Interviewer: What chemical problem does this site pose?

Designer: The target is the ribosomal silencing factor RsfS from Alphaproteobacteria. The site combines a helix, where hydrophobic side chains lie among charged ones, with an acidic tail. A binder has to cover the greasy surface while satisfying the polar groups around it. All the structures and outcomes here are computed, so they forecast binding without measuring it.

Interviewer: The target sequence is: MTEQKTSIHTNNDLLKILADVVEILHGKKAQDIKVLDLTKKSAFASYLVIATGASTRQVYALYQYIEKYFKEKSIFPHVEGTSASEWVLLFAEDIVIHLFIPDMREFYELDRIWHKGDNLIEFPTTETV

The starting nanobody, numbered sequentially along its chain, is: QVQLQESGGGLVQAGGSLRLSCAASGSNLSNSLWGWYRQAPGKQREFVAISTPKITLIAGSVKGRFTISRDNAKNTVYLQMNSLEPEDTAVYYCNVLDEPPNYWGQGTQVTVSA

Structure prediction before any mutation:
């Protein structure tokens, strides 16, 4: 009872950032968005987001939208790969985001490596009921 | 100040369904992020589902069985729980992620018997 404090507060902040990032990627037409929960494993991050842009130009644009989101919150992500934009990595706030063109995503297969058991967060684009 | 009230819990047999409700008062939450969480005895509270105005996120452990929806006119969010399993037994809480952590409801008990 008295022990519930910090994980709930920290987890809510992180989950809000995760939801916002996924919403940005979805709204900007990123393809094959996958969200993996790593919190039950001693991993380098709590959440992993993987998405595909149709071209290096789209990958770069997606990166810019995500970076702008973080900067508006005074968060400065670690970013790699923007010059070629075939694979862009962003890391901030215990969330890792990988943006790929299709060929690079198929080649590296990161989602197969990290998808274990029931850790895939379902992300329906049109909720109903 | 926002107040949240969960309801709809109860005892149900495995394979059954329940619909939880979380009604809010004191503010319009149509643009807010809502979350459902659960805590089983002896375990840490875990995320179940999050609804934004445009998308939802559903935890893998309940994928395909639980859905979250909202009724902005009633300032209410729902959790539809189908194909319930004994492992779903927990106290279920709703929360508004845009607000301070003290915007938790009292929770509603869900008990799934074998």
């Amino acid at each position: 009872m008295t022990e519930q404090k910090t994980s709930i507060h920290t987890n809510n902040d992180l989950l809000k950032i995760l939801a916002d990032v996924v919403e940005i990627l979805h709204g900007k037409k990123a393809q094959d968005i996958k969200v993996l929960d790593l919190t039950k494993k001693s991993a380098f991050a709590s959440y992993l987001v993987i998405a595909t842009g149709a071209s290096t130009r789209q990958v770069y644009a997606l990166y810019q939208y995500i970076e702008k989101y973080f900067k508006e919150k005074s968060i400065f992500p670690h970013v790699e790969g923007t010059s070629a934009s075939e694979w862009v990595l962003l890391f901030a706030e215990d969330i890792v985001i990988h943006l790929f063109i299709p060929d690079m995503r198929e080649f590296y297969e990161l989602d197969r490596i990290w998808h274990k058991g029931d850790n895939l967060i379902e992300f329906p684009t049109t909720e109903t009921v | 100040q926002v107040q949240l009230q969960e309801s709809g819990g109860g005892l149900v047999q495995a394979g059954g369904s329940l619909r939880l409700s979380c009604a809010a008062s004191g503010s319009n939450l149509s643009n807010s992020l809502w979350g459902w969480y659960r805590q089983a005895p002896g375990k840490q509270r875990e995320f179940v589902a999050i609804s934004t105005p445009k998308i939802t996120l559903i935890a893998g452990s309940v994928k395909g069985r639980f859905t979250i929806s909202r009724d902005n006119a009633k300032n209410t969010v729902y959790l539809q729980m189908n194909s319930l399993e004994p492992e779903d037994t927990a106290v279920y809480y709703c929360n508004v992620l845009d607000e301070p952590p003290n915007y938790w409801g009292q929770g509603t008990q869900v008990t799934v018997s074998a």

How do they meet?

Designer: The binder's F47, I50, I55 and L57 form a hydrophobic patch against the target's L15, L18, A19, V22, I121 and F123. Binder I58 makes a backbone hydrogen bond with target E122. Elsewhere, binder Y37 and N95 hydrogen-bond to target N12, and binder E46 forms a salt bridge with target K40.

Interviewer: What does P100T do in the binder's CDR3?

Designer: The ranking is essentially unchanged. Neither proline nor threonine makes steady contact with the target here. Binder D98 gains packing on target K16 and binder N102 a hydrogen bond to target N12, while binder L57 loses target L18. The starting design remains the running best.

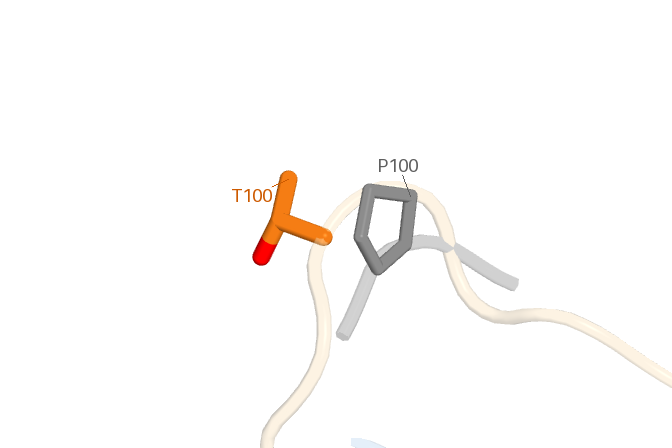
Binder substitution P100T has no target residue near enough to draw; close-ups show the old side chain in gray, the new one in orange and target residues in blue. The close-ups each come from a single predicted structure, whose polar contacts are dashed; the text follows the consensus of the predictions, so the two can differ.

Interviewer: And I50L, in CDR2?

Designer: Computed binding goes down, and the substitution is dropped. The isoleucine rests against target L15, whereas the leucine variant has no reliable docked position. The two side chains are equally large and similarly hydrophobic, but branch at different carbons, so shape probably matters here.

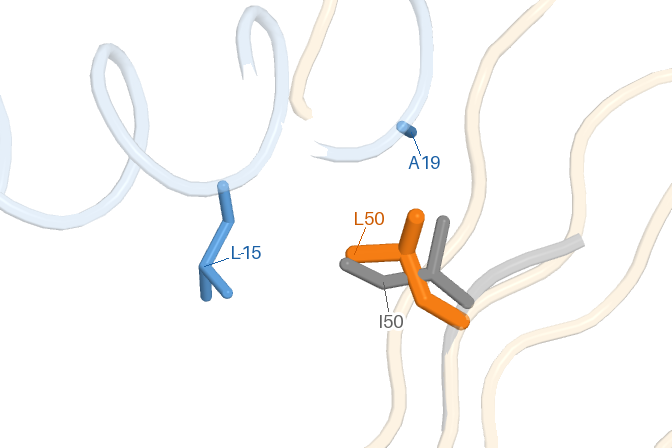
Binder I50L is shown with target L15 and A19.

Interviewer: How does E99D fare in CDR3?

Designer: It is predicted to be advantageous, and becomes the running best. The side chain shortens and keeps its charge, with no steady target contact before or after. Binder I55 gains target A19 but leaves H26, binder N102 hydrogen-bonds to target N12, and binder T52 loses its hydrogen bond to target E23. Any benefit seems indirect.

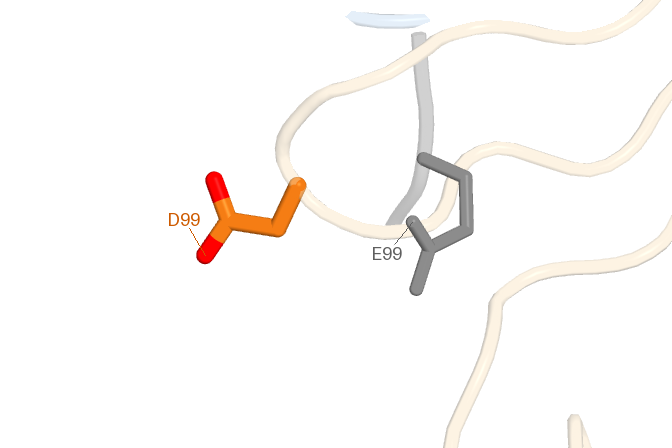
Binder E99D is shown, with no target residue close enough to draw.

Interviewer: What about L29F and L33V in CDR1, T56G in CDR2 and D98T in CDR3, all together?

Designer: That variant ranks far better, and all four substitutions are carried forward. Binder positions 29 and 98 have no steady target contact in either form, and V33 packs on target K16 as the leucine did. By this stage binder T56 only grazes the target's tail, whereas glycine makes a backbone hydrogen bond with target P124.

Binder T52 and S61 also gain backbone hydrogen bonds, to target T126 and D118 respectively, and binder I58 packs on target E122. Removing a side chain may let the two backbones draw together, but no single substitution can take the credit.

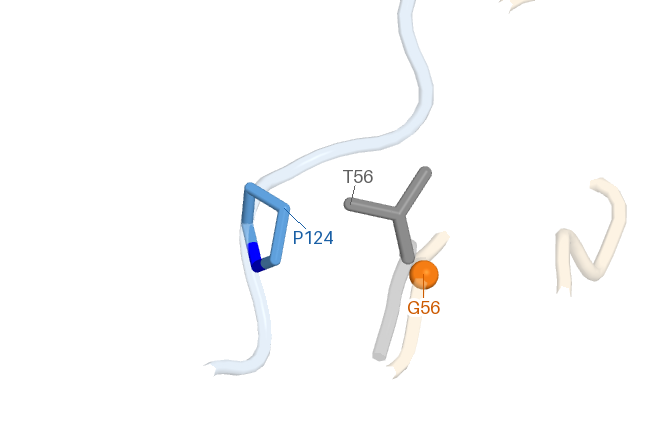
Binder T56G is shown with target P124.

Interviewer: Suppose I55S and G56N in CDR2 are combined with L97I and T98E in CDR3?

Designer: The calculation strongly disfavors the set, so the running best stands. Binder I55 had covered target A19, V22 and E23, G56 had bonded to target P124, and L97 had lain against target N12, D13 and K16. Binder T98 had no steady contact. The variant gives no trustworthy complex. Serine offers less hydrophobic surface and asparagine may crowd the tail, though the effects cannot be separated.

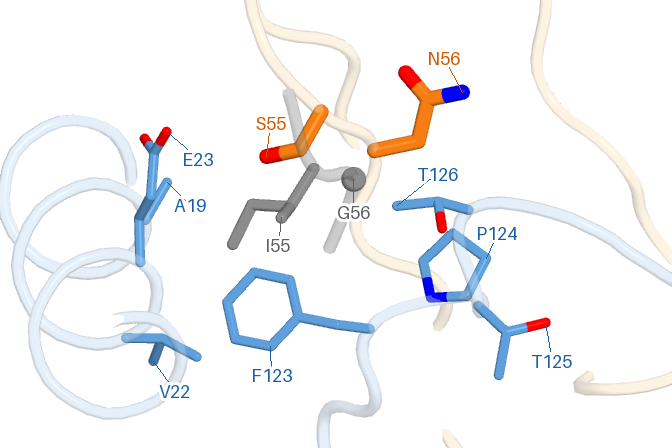
Binder I55S and G56N are shown with target A19, V22, E23 and F123 through T126.

Interviewer: What happens with I55L alone?

Designer: It is predicted to diminish binding sharply, and is not kept. Leucine retains target V22, E23 and the backbone hydrogen bond to T126, but touches H26 in place of A19. Binder T52 picks up target A19 and E23, and binder K54 trades its salt bridge with E23 for a backbone hydrogen bond.

Further along, binder I58 loses its packing on target E122, and binder S61 its bond to target D118. The different branching appears to shift the loop and loosen its hold on the tail.

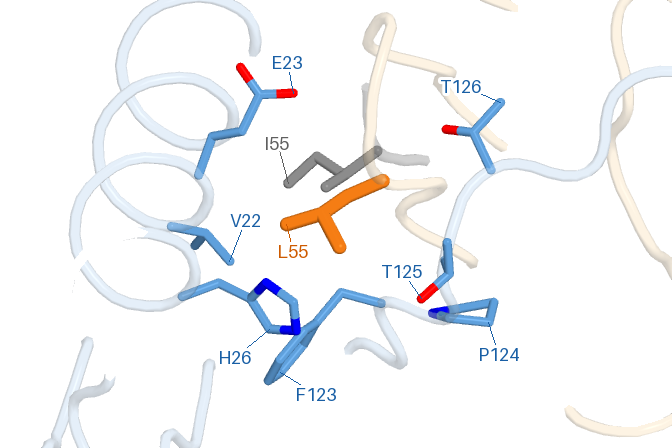
Binder I55L is shown with target V22, E23, H26 and F123 through T126.

Interviewer: What does the calculation make of I50P?

Designer: This variant ranks much worse and is set aside. Isoleucine packed on target L15, and with proline the binder's placement is uncertain. Proline has less reach and no backbone NH, so it may both uncover that leucine and distort the binder's strand.

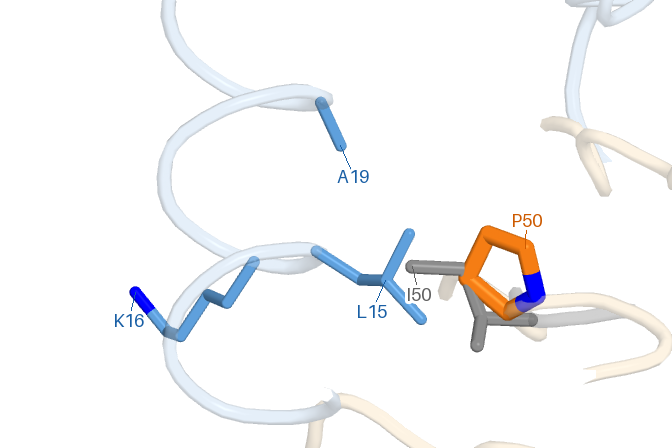
Binder I50P, laid onto the earlier design's pose, is shown with target L15, K16 and A19.

Interviewer: And P101N, in CDR3?

Designer: The calculation favors it, and it joins the running best. Neither residue touches the target steadily, and no contacts are gained or lost elsewhere, so the contacts do not explain the result. Asparagine permits more backbone conformations than proline, which might help the loop settle.

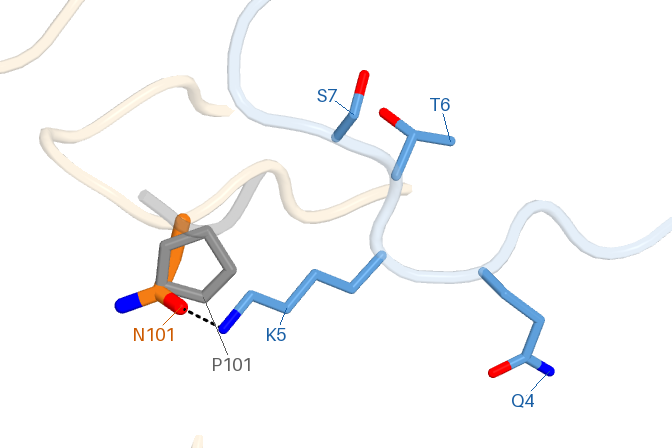
Binder P101N is shown with target Q4, K5, T6 and S7.

Interviewer: What comes of G56V in CDR2?

Designer: Computed binding falls steeply, so glycine stays. Valine packs on target P124, but the backbone hydrogen bond to that residue disappears. So do the bonds from binder T52 and K54 to target T126, and from binder S61 to target D118. Valine branches right beside the backbone, like the original threonine, and probably holds the tail away.

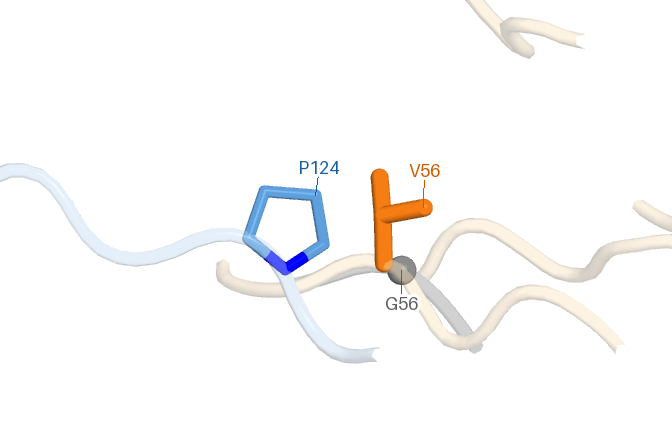
Binder G56V is shown with target P124.

Interviewer: How about G56A?

Designer: Alanine is predicted to be tolerated, with about the same ranking. It preserves the backbone hydrogen bond to target P124 and adds packing on that proline. There seems to be room for a methyl group, though filling it brings no clear gain. The running best keeps glycine.

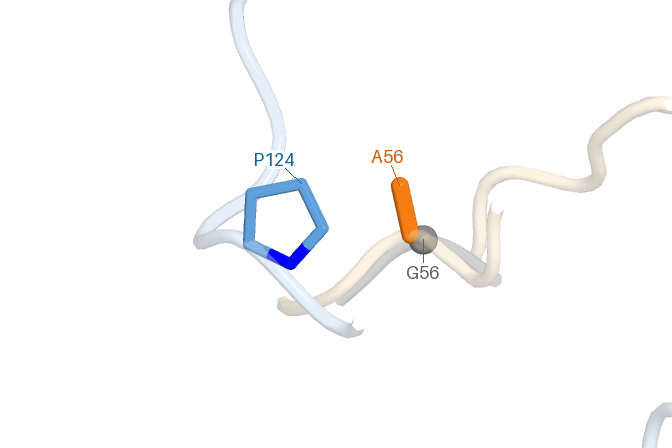
Binder G56A is shown with target P124.

Interviewer: And if G56A comes with N28I and F29L in CDR1 and P100T in CDR3?

Designer: Computed binding holds about level, and the running best is unchanged. Binder A56 again bonds to target P124 and packs against it. Binder positions 28, 29 and 100 lack steady target contacts before and after, which may be why they accept these changes.

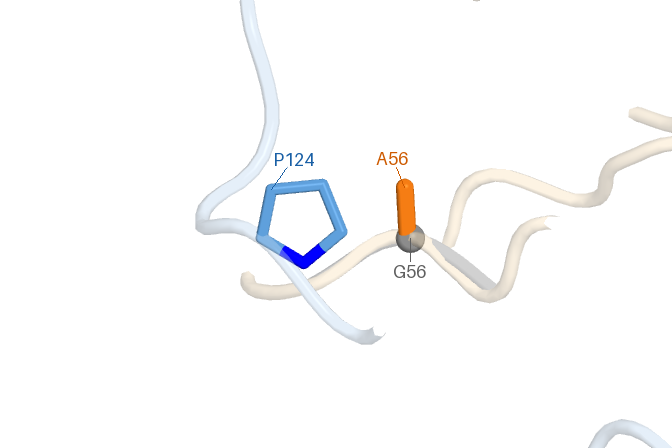
Binder G56A, from the combined variant, is shown with target P124.

Interviewer: What is the effect of L97P in CDR3?

Designer: It is predicted to be severely damaging, and leucine is retained. The leucine lies against target D13 and K16, while proline touches only N12. Even charged residues have carbon segments that a hydrophobic side chain can cover. Proline probably cannot reach them, and may also bend the base of the loop.

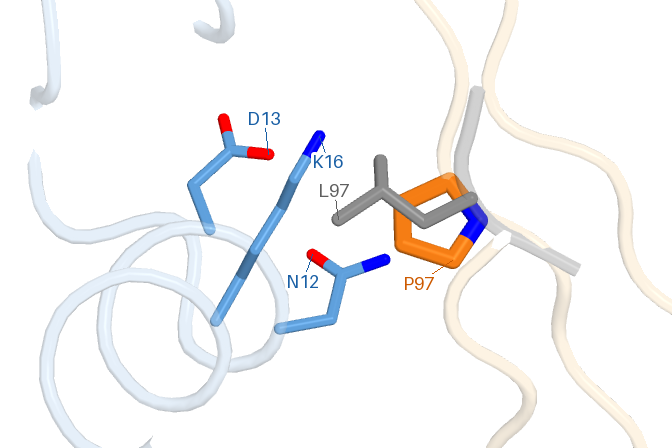
Binder L97P is shown with target N12, D13 and K16.

Interviewer: Where does L57A in CDR2 rank?

Designer: It ranks far worse and goes no further. The leucine bridges target L18 and A19 in the helix and I121 and F123 in the tail. With alanine, no dependable binding arrangement emerges. A methyl group presumably leaves a gap where those hydrophobic surfaces meet.

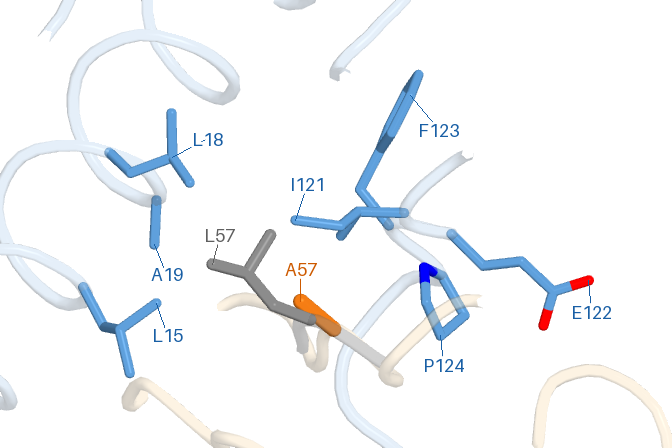
Binder L57A, laid onto the earlier design's pose, is shown with target L15, L18, A19 and I121 through P124.

Interviewer: What about I50F, S51G, I55L and L57P together in CDR2?

Designer: The combination is heavily disfavored by the calculation and is discarded. Binder S51 only brushed target T126, but I50, I55 and L57 supplied much of the packing on the target helix. The variant's docking is too uncertain to describe new contacts. I55L ranks poorly alone, yet the shares of the added ring, glycine and proline are unknown.

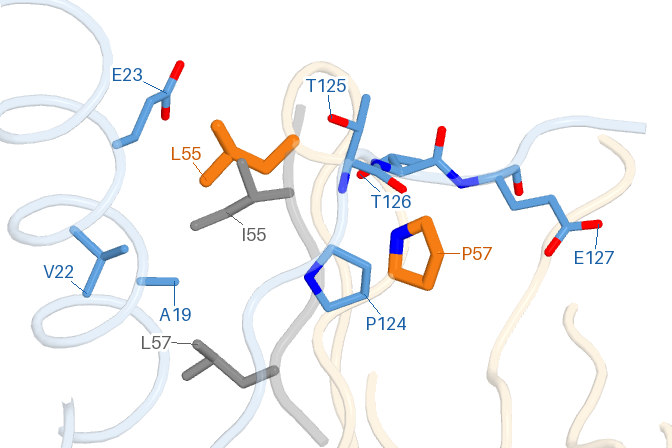
Binder I55L and L57P, laid onto the earlier design's pose, are shown with target A19, V22, E23 and P124 through E127.

Interviewer: And I55L and I58L in CDR2, with N95I and L97A in CDR3?

Designer: Computed binding drops a long way, leaving the running best in place. Besides the packing by binder I55 and L97, binder I58 had lain against target E122 and P124, and binder N95 had hydrogen-bonded to target N12. No convincing complex is predicted for the variant. Isoleucine cannot supply asparagine's side-chain hydrogen bond, and alanine covers less than leucine, but these effects are mixed with that of I55L.

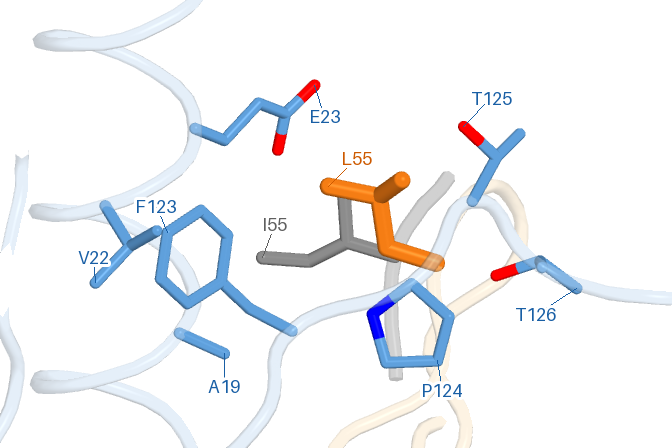
Binder I55L, laid onto the earlier design's pose, is shown with target A19, V22, E23 and F123 through T126.

Interviewer: What does T52G do in CDR2?

Designer: It is predicted to diminish binding, so threonine stays. Glycine keeps the backbone hydrogen bond to target T126. Binder L57 gains target L15, but binder I55 loses target A19 and V22. The threonine may help shape the loop so that I55 meets the helix.

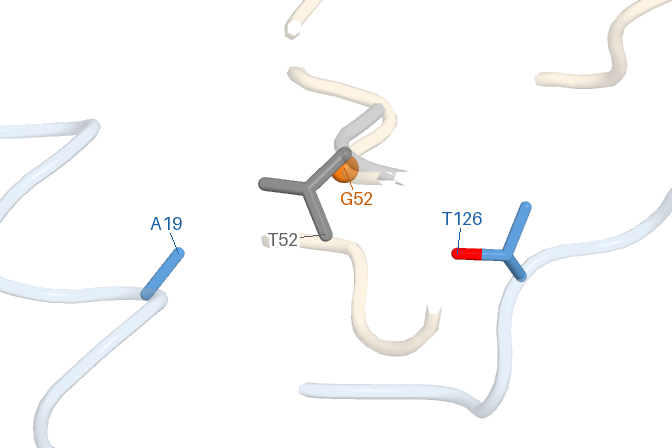
Binder T52G is shown with target A19 and T126.

Interviewer: Which design comes out best overall?

Designer: The one carrying L29F, L33V, T56G, D98T, E99D and P101N. It ranks far better than the start, and its interface is predicted with confidence.

Its sequence is: QVQLQESGGGLVQAGGSLRLSCAASGSNFSNSVWGWYRQAPGKQREFVAISTPKIGLIAGSVKGRFTISRDNAKNTVYLQMNSLEPEDTAVYYCNVLTDPNNYWGQGTQVTVSA

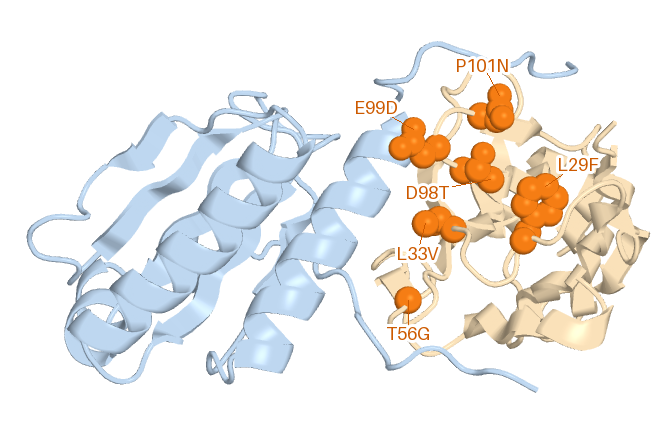
The final complex shows the target in pale blue and the binder in pale orange, with side chains that differ from the start as orange spheres.

Interviewer: So what does this target want from a binder?

Designer: The predictions favor closely fitted hydrophobic side chains on the target helix: binder I50 on L15, I55 on A19 and V22, L57 between helix and tail, and L97 against D13 and K16. They also favor backbone pairing with the target's tail through binder residues 52 to 58, with threonine at 52 and glycine or alanine at 56.

The best model also keeps binder N95 and N102 bonded to target N12, and salt bridges from binder E46 and K54 to target K40 and E23, though none of these is tested alone. Binder positions 99 and 101 make no steady contact, yet aspartate and asparagine are favored there.

The calculations argue against leucine at binder positions 50 and 55, valine at 56, shrinking 57 to alanine, and proline at 50 or 97. At this site, an equally hydrophobic replacement can still have an unsuitable shape.